Engineer: The target is the anti-adapter protein IraP from Aeromonas.

Target sequence: MRKADNKIIAVIEGMASAAQQQQNDAVLLLHALKAASAIVEGMRGEEARELEQLIDASISVTMRTLDHSVISRNELHEATLNIGVLLQNQQVRINDRDITHDHRQ

Starting minibinder: MSKEEQIKVLKKYLKEAHDQLERYEKELEELEEEIEEDDDGEDLEEYAEQIETSIFLVIVVIMYLEAVLEYLQ

The two are predicted to dock like this:
Amino acid sequence: MRKADNKIIAVIEGMASAAQQQQNDAVLLLHALKAASAIVEGMRGEEARELEQLIDASISVTMRTLDHSVISRNELHEATLNIGVLLQNQQVRINDRDITHDHRQ
Amino acid sequence: MSKEEQIKVLKKYLKEAHDQLERYEKELEELEEEIEEDDDGEDLEEYAEQIETSIFLVIVVIMYLEAVLEYLQ
């Protein structure tokens, strides 16, 4: 086997391993979102209904991430960004807390 | 499921989501250093975009988990 072919094979194997890890991570996120949706479903109030709708939309995006055989990664990226914009527009700070500011330190 | 059990489940998932975020952020940082060393790294840039998408999705999930926790507490 030529050295160039070995490099190509190594790249393909690395991409397959990364794809499997991304799929496993998406399954965990899906379970987390489903648990959150079930909890919010039991809550009262219009704010709980709005949060439930956003969580359900995120479940749909996460399921598209799991089904990458049909949808291009650019479409998934765009859909994920659109959900993030909707979150920022509706997620005004819960009781003056900025939930996103500490993720990076 | 009781309120306390709901909080415990959400905190468990929140920890797992934070662990995912730390992995992706470290991987992206290492990849960006590799891209700086390789001017022809178009495949690496596509991979970096995939990691950025995963980071964004994880952050969105963390925000939802924290929002639901706030309503419970």

Analyst: All structures and binding effects here are computed, and experiments would be needed to confirm them.

Engineer: The first round makes Val9→Ala, Leu10→Ile, Ile62→Val and Glu70→Phe in the binder. Leu10 packs against target Ala36 and Ile39, while the others make little or no contact. What happens?

Analyst: Predicted affinity is lower. Ile10 keeps both partners and Phe70 only grazes the target, but the binder shifts and its Thr53 loses a hydrogen bond to target His77. No single mutation can be blamed.

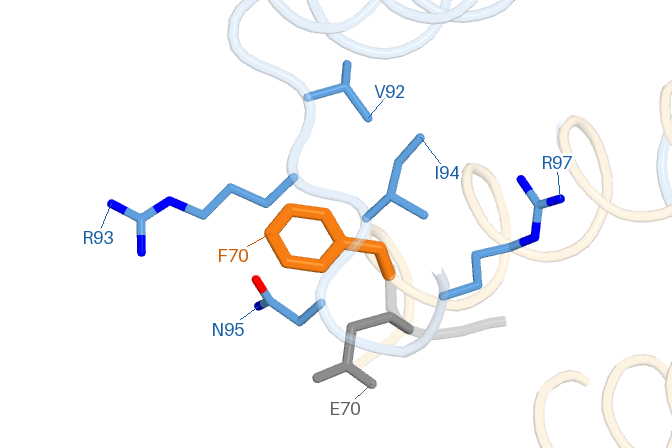
Glu70→Phe near target Val92 and Arg93, with the old side chain gray, the new one orange and target residues blue. Dashes in these pictures mark polar contacts in a single prediction; only those that persist from model to model count as bonds in the text.

Engineer: Back on the starting design, what about Tyr71→Arg? This second-helix tyrosine rests on target Met43 and hydrogen-bonds to Glu47.

Analyst: It gives lower predicted affinity. Arginine forms a salt bridge with Glu47 but leaves Met43, and in the shifted pose binder Tyr64 loses its hydrogen bonds. Those losses may outweigh the charge pairing.

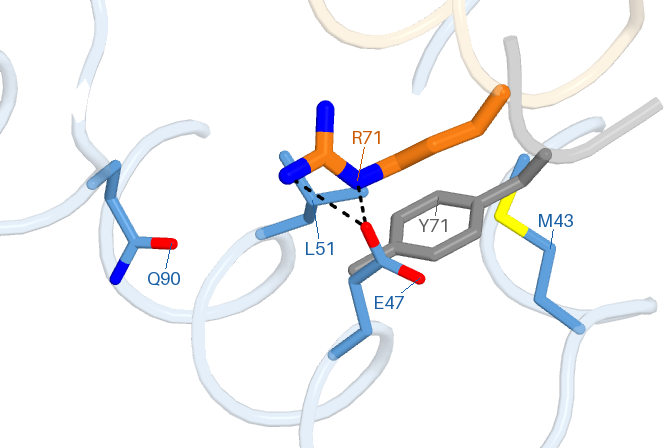
Tyr71→Arg with target Met43, Glu47 and Leu51.

Engineer: And Gln6→Tyr, where the binder's first helix meets target Ile39?

Analyst: Predicted affinity is much lower, and no reliable binding arrangement emerges. A rigid ring may fit poorly where a flexible chain lay.

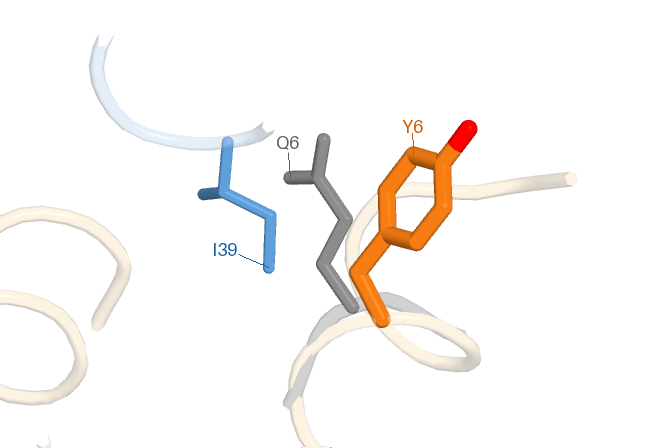
Gln6→Tyr overlaid on the earlier pose, beside target Ile39.

Engineer: Binder Arg23 forms a salt bridge with target Asp25. How does Arg23→Asn fare?

Analyst: The predicted affinity is lower. Asparagine finds no lasting partner and the binder shifts. It probably lacks the reach and charge to hold Asp25.

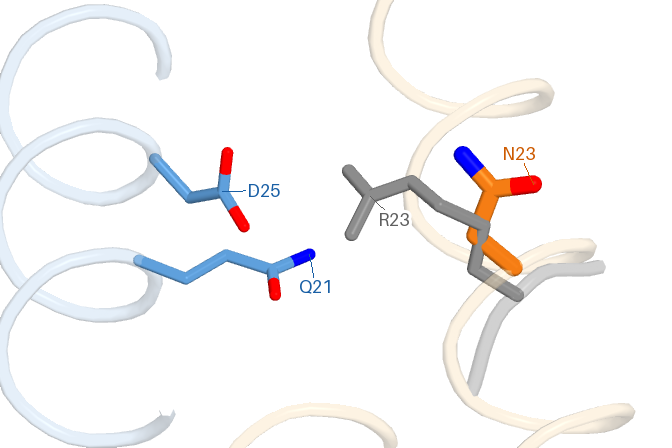
Arg23→Asn near target Gln21 and Asp25.

Engineer: Next is Met63→Glu, at a second-helix position lying against target Leu87 and Gln91.

Analyst: Again, predicted affinity is lower. Glutamate keeps Leu87 but loses Gln91, and binder Val60 comes away from Leu87 as the pose moves. A charge likely suits this greasy patch poorly.

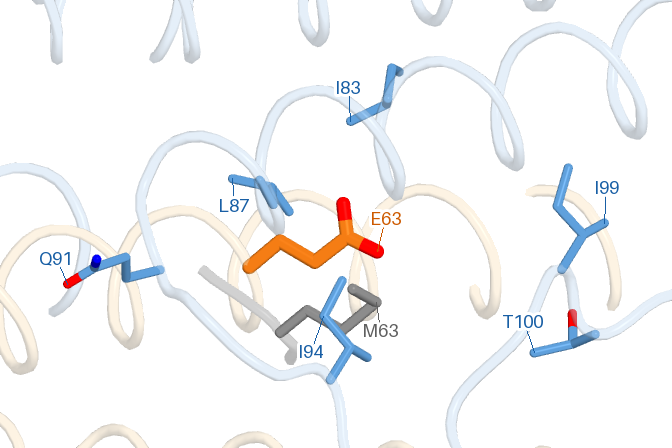
Met63→Glu with target Leu87 and Gln91.

Engineer: What about Arg23→Lys, Glu25→Met, Ala67→Pro and Leu72→Ser together? Arg23 pairs with target Asp25, binder Glu25 has no steady partner, Ala67 touches target Leu51, and Leu72 covers target Ile39 and Met43.

Analyst: Much lower predicted affinity follows, without a dependable pose. Proline could disrupt the helix and serine gives up hydrophobic surface, but their effects cannot be separated from the others.

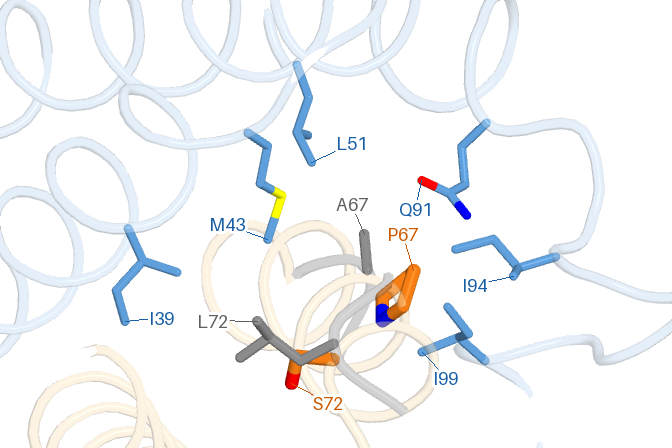
Leu72→Ser and Ala67→Pro overlaid on the earlier pose, near target Ile39, Met43 and Leu51.

Engineer: Binder Val61 sits against target Leu29 and Leu33. What does Val61→Phe do?

Analyst: It leaves predicted affinity far lower and the binder's placement uncertain. The space between the helices is probably too tight for a ring.

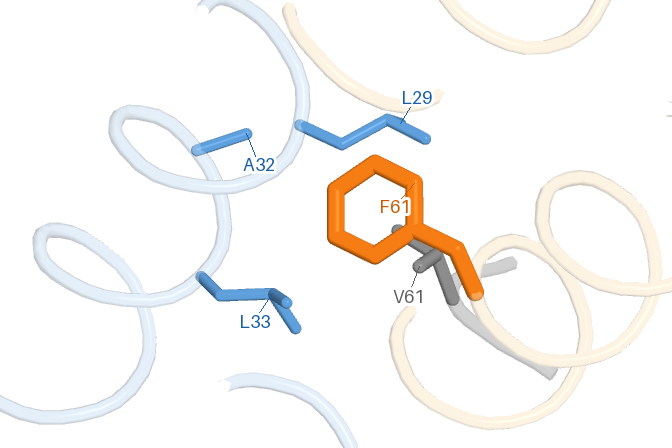
Val61→Phe with target Leu29, Ala32 and Leu33.

Engineer: And Glu70→Asp? The glutamate only brushes target Ile94 and Asn95.

Analyst: Predicted affinity is essentially unchanged, so the starting design stays the current lead. Aspartate makes no steady contact, suggesting that this peripheral position contributes little.

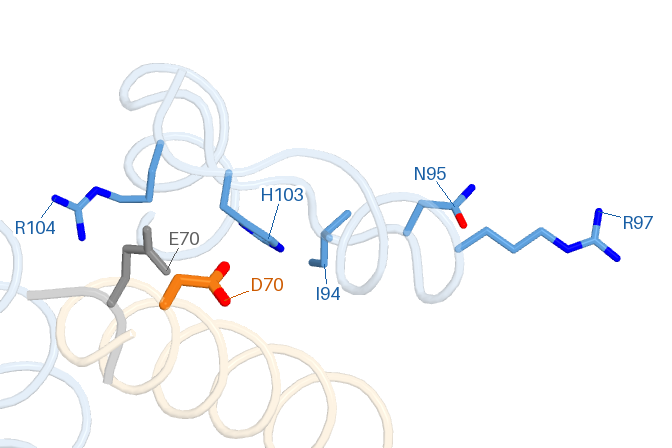
Glu70→Asp near target Ile94 and Asn95.

Engineer: Now take Tyr24→Phe, Glu49→Lys, Phe56→Leu and Glu66→Lys. Tyr24 hydrogen-bonds to target Asp25, Phe56 lies on target Thr80 and Gly84, and the glutamates make little or no contact.

Analyst: This set has lower predicted affinity. Phe24 still touches Asp25 but has no hydroxyl to bond with it, Leu56 meets target His77, Thr80 and Leu81, and binder Tyr64 loses target Ser58. The lost hydrogen bonds may matter, though no mutation is isolated.

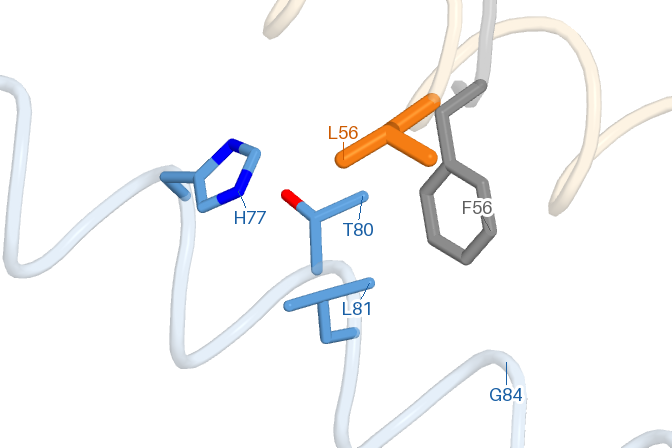
Phe56→Leu with target His77, Thr80, Leu81 and Gly84.

Engineer: What comes of Leu57→Asn? That second-helix leucine packs against target Leu29.

Analyst: Predicted affinity is higher, making this the current lead. Asparagine has no steady target contact, and binder Phe56 loses target Thr80 and Gly84, so the contacts don't explain the gain.

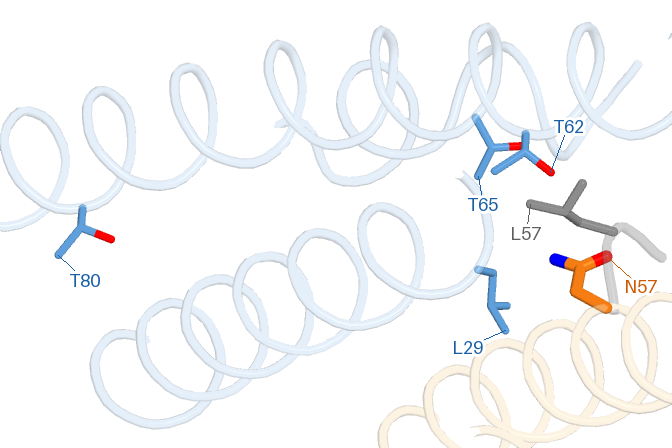
Leu57→Asn near target Leu29, Thr62 and Thr65.

Engineer: With Asn57 in place, how about Arg23→Ser, at the salt bridge to target Asp25?

Analyst: Predicted affinity comes out lower. Serine, like asparagine, loses touch with Asp25, which strengthens the case for a long, positive side chain here.

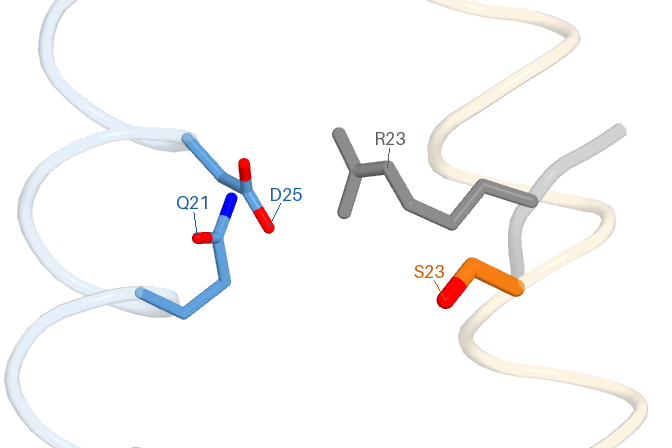
Arg23→Ser near target Gln21 and Asp25.

Engineer: And Ile51→Thr, at a binder position with no regular target contact?

Analyst: There is no appreciable change in predicted affinity, and the mutation isn't kept. Threonine also stays clear of the target, which probably explains the tolerance.

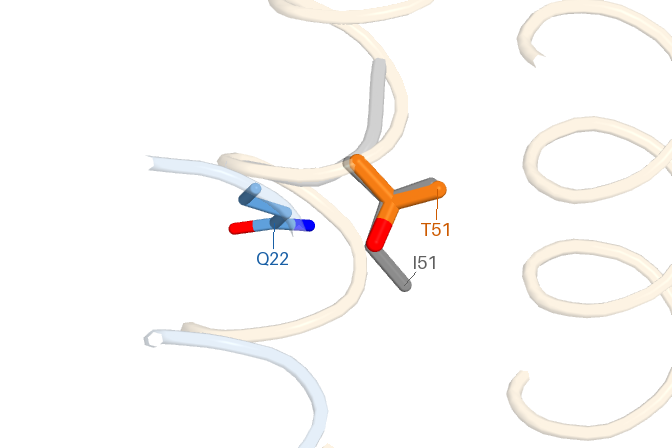
Ile51→Thr near target Gln22, with the old binder overlaid on the new pose.

Engineer: In the current lead, Tyr71 touches target Met43, Glu47 and Leu51, and hydrogen-bonds to Glu47. What about Tyr71→Asp?

Analyst: That makes predicted affinity much lower. Only the Met43 contact survives. Aspartate is short, and its negative charge likely repels Glu47.

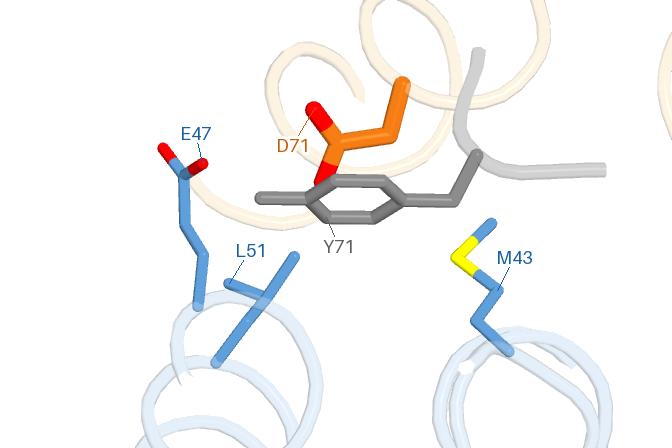
Tyr71→Asp with target Met43, Glu47 and Leu51.

Engineer: And Tyr71→Arg, replacing that same tyrosine now that Asn57 is present?

Analyst: This time predicted affinity is higher, and the variant becomes the current lead. Arginine again forms a salt bridge with target Glu47, but now also keeps Met43, touches Ala48 and hydrogen-bonds to the Arg44 backbone. The two backgrounds differ only at position 57, which may let the binder settle so that arginine gains its charge partner without giving up Met43.

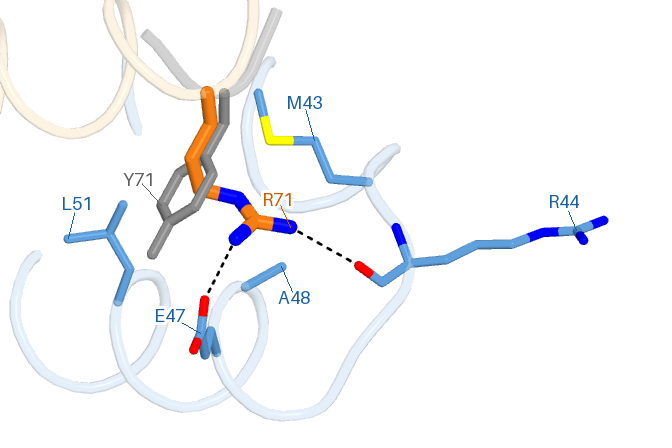
Tyr71→Arg with target Met43, Arg44, Glu47 and Ala48.

Engineer: Next come Val9→Pro, Tyr13→Trp, Arg23→Lys and Leu65→Gly. On the target, Val9 grazes Ala35, Tyr13 covers His31, Ala32 and Ala35, Arg23 pairs with Asp25, and Leu65 touches Ala32.

Analyst: Predicted affinity is far lower, with no trustworthy pose. Proline and glycine both tend to destabilize helices, and tryptophan may crowd the surface, but any of these mutations could contribute.

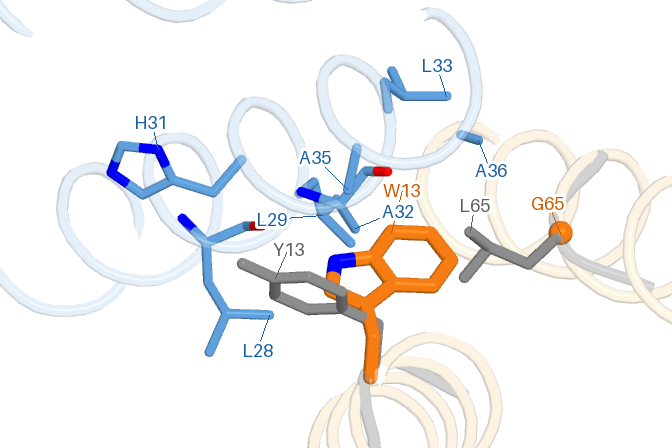
Tyr13→Trp and Leu65→Gly overlaid on the earlier pose, near target His31, Ala32 and Ala35.

Engineer: What about Gln6→Arg, Gln20→Ile, Gln50→Leu and Tyr64→Ile? In the current lead, Gln6 touches target Ile39, and Gln20 meets target Leu29 and Asp25, hydrogen-bonding to the latter's backbone. Gln50 skims target Gln22, and Tyr64 lies on target Leu54, Ile55 and Ser58.

Analyst: Together they give higher predicted affinity and become the current lead. Arg6 keeps Ile39, Ile20 keeps both partners without the hydrogen bond, Leu50 reaches target His68, and Ile64 nestles among target Leu33, Ile55 and Leu87. Binder Asn57 gains a hydrogen bond to target Thr62, while Arg71 loses its salt bridge. Better hydrophobic fit is a plausible reason, but the credit belongs to the set.

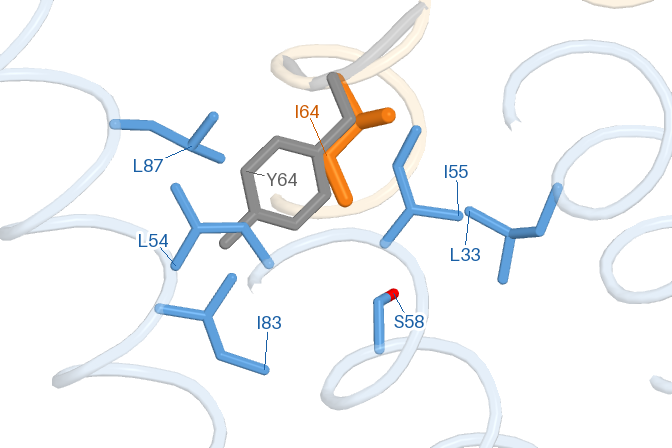
Tyr64→Ile among target Leu33, Ile55 and Leu87, with the old binder overlaid on the new pose.

Engineer: Which design is best overall?

Analyst: That one, which carries Gln6→Arg, Gln20→Ile, Gln50→Leu, Leu57→Asn, Tyr64→Ile and Tyr71→Arg. Its predicted affinity is much higher than the starting design's, and its interface is modelled with confidence.

Final sequence: MSKEERIKVLKKYLKEAHDILERYEKELEELEEEIEEDDDGEDLEEYAELIETSIFNVIVVIMILEAVLERLQ

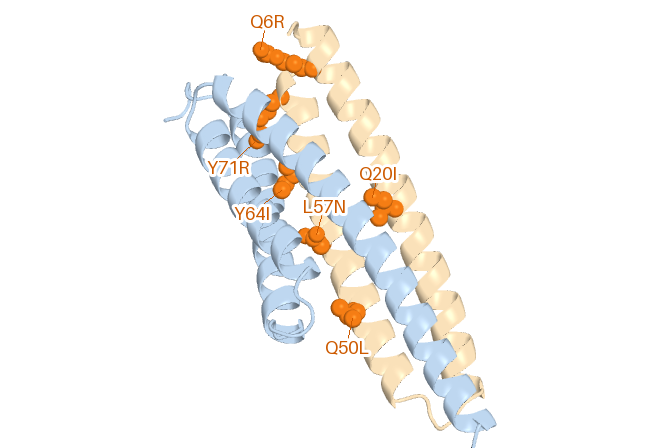
The final complex, with the target pale blue, the binder pale orange and side chains that differ from the start as orange spheres.

Engineer: So what does this target want from a binder?

Analyst: The predictions favor two intact helices presenting a largely hydrophobic face. Binder Leu10, Tyr13, Leu65, Val68 and Leu72 cover the target stretch from His31 to Met43, though none was changed alone. Position 61 suits a compact side chain against target Leu29 and Leu33, and position 63 an uncharged one against target Leu87. The best design also has aliphatic residues at 20, 50 and 64, and flexible arginine at 6, all introduced together.

Among polar positions, the predictions favor binder Arg23 opposite target Asp25, with binder Tyr24 hydrogen-bonding alongside, and asparagine over leucine at 57. Position 71 favors a long side chain that stays on target Met43. Arginine helps there only in the Asn57 background, and its salt bridge is absent from the final model. Binder positions 51 and 70 tolerate the modest changes tried.

The predictions argue against aromatic rings at 6 and 61, acids at 63 and 71, and short neutral residues at 23. Proline or glycine within the helices is also suspect, though those appeared only alongside other mutations.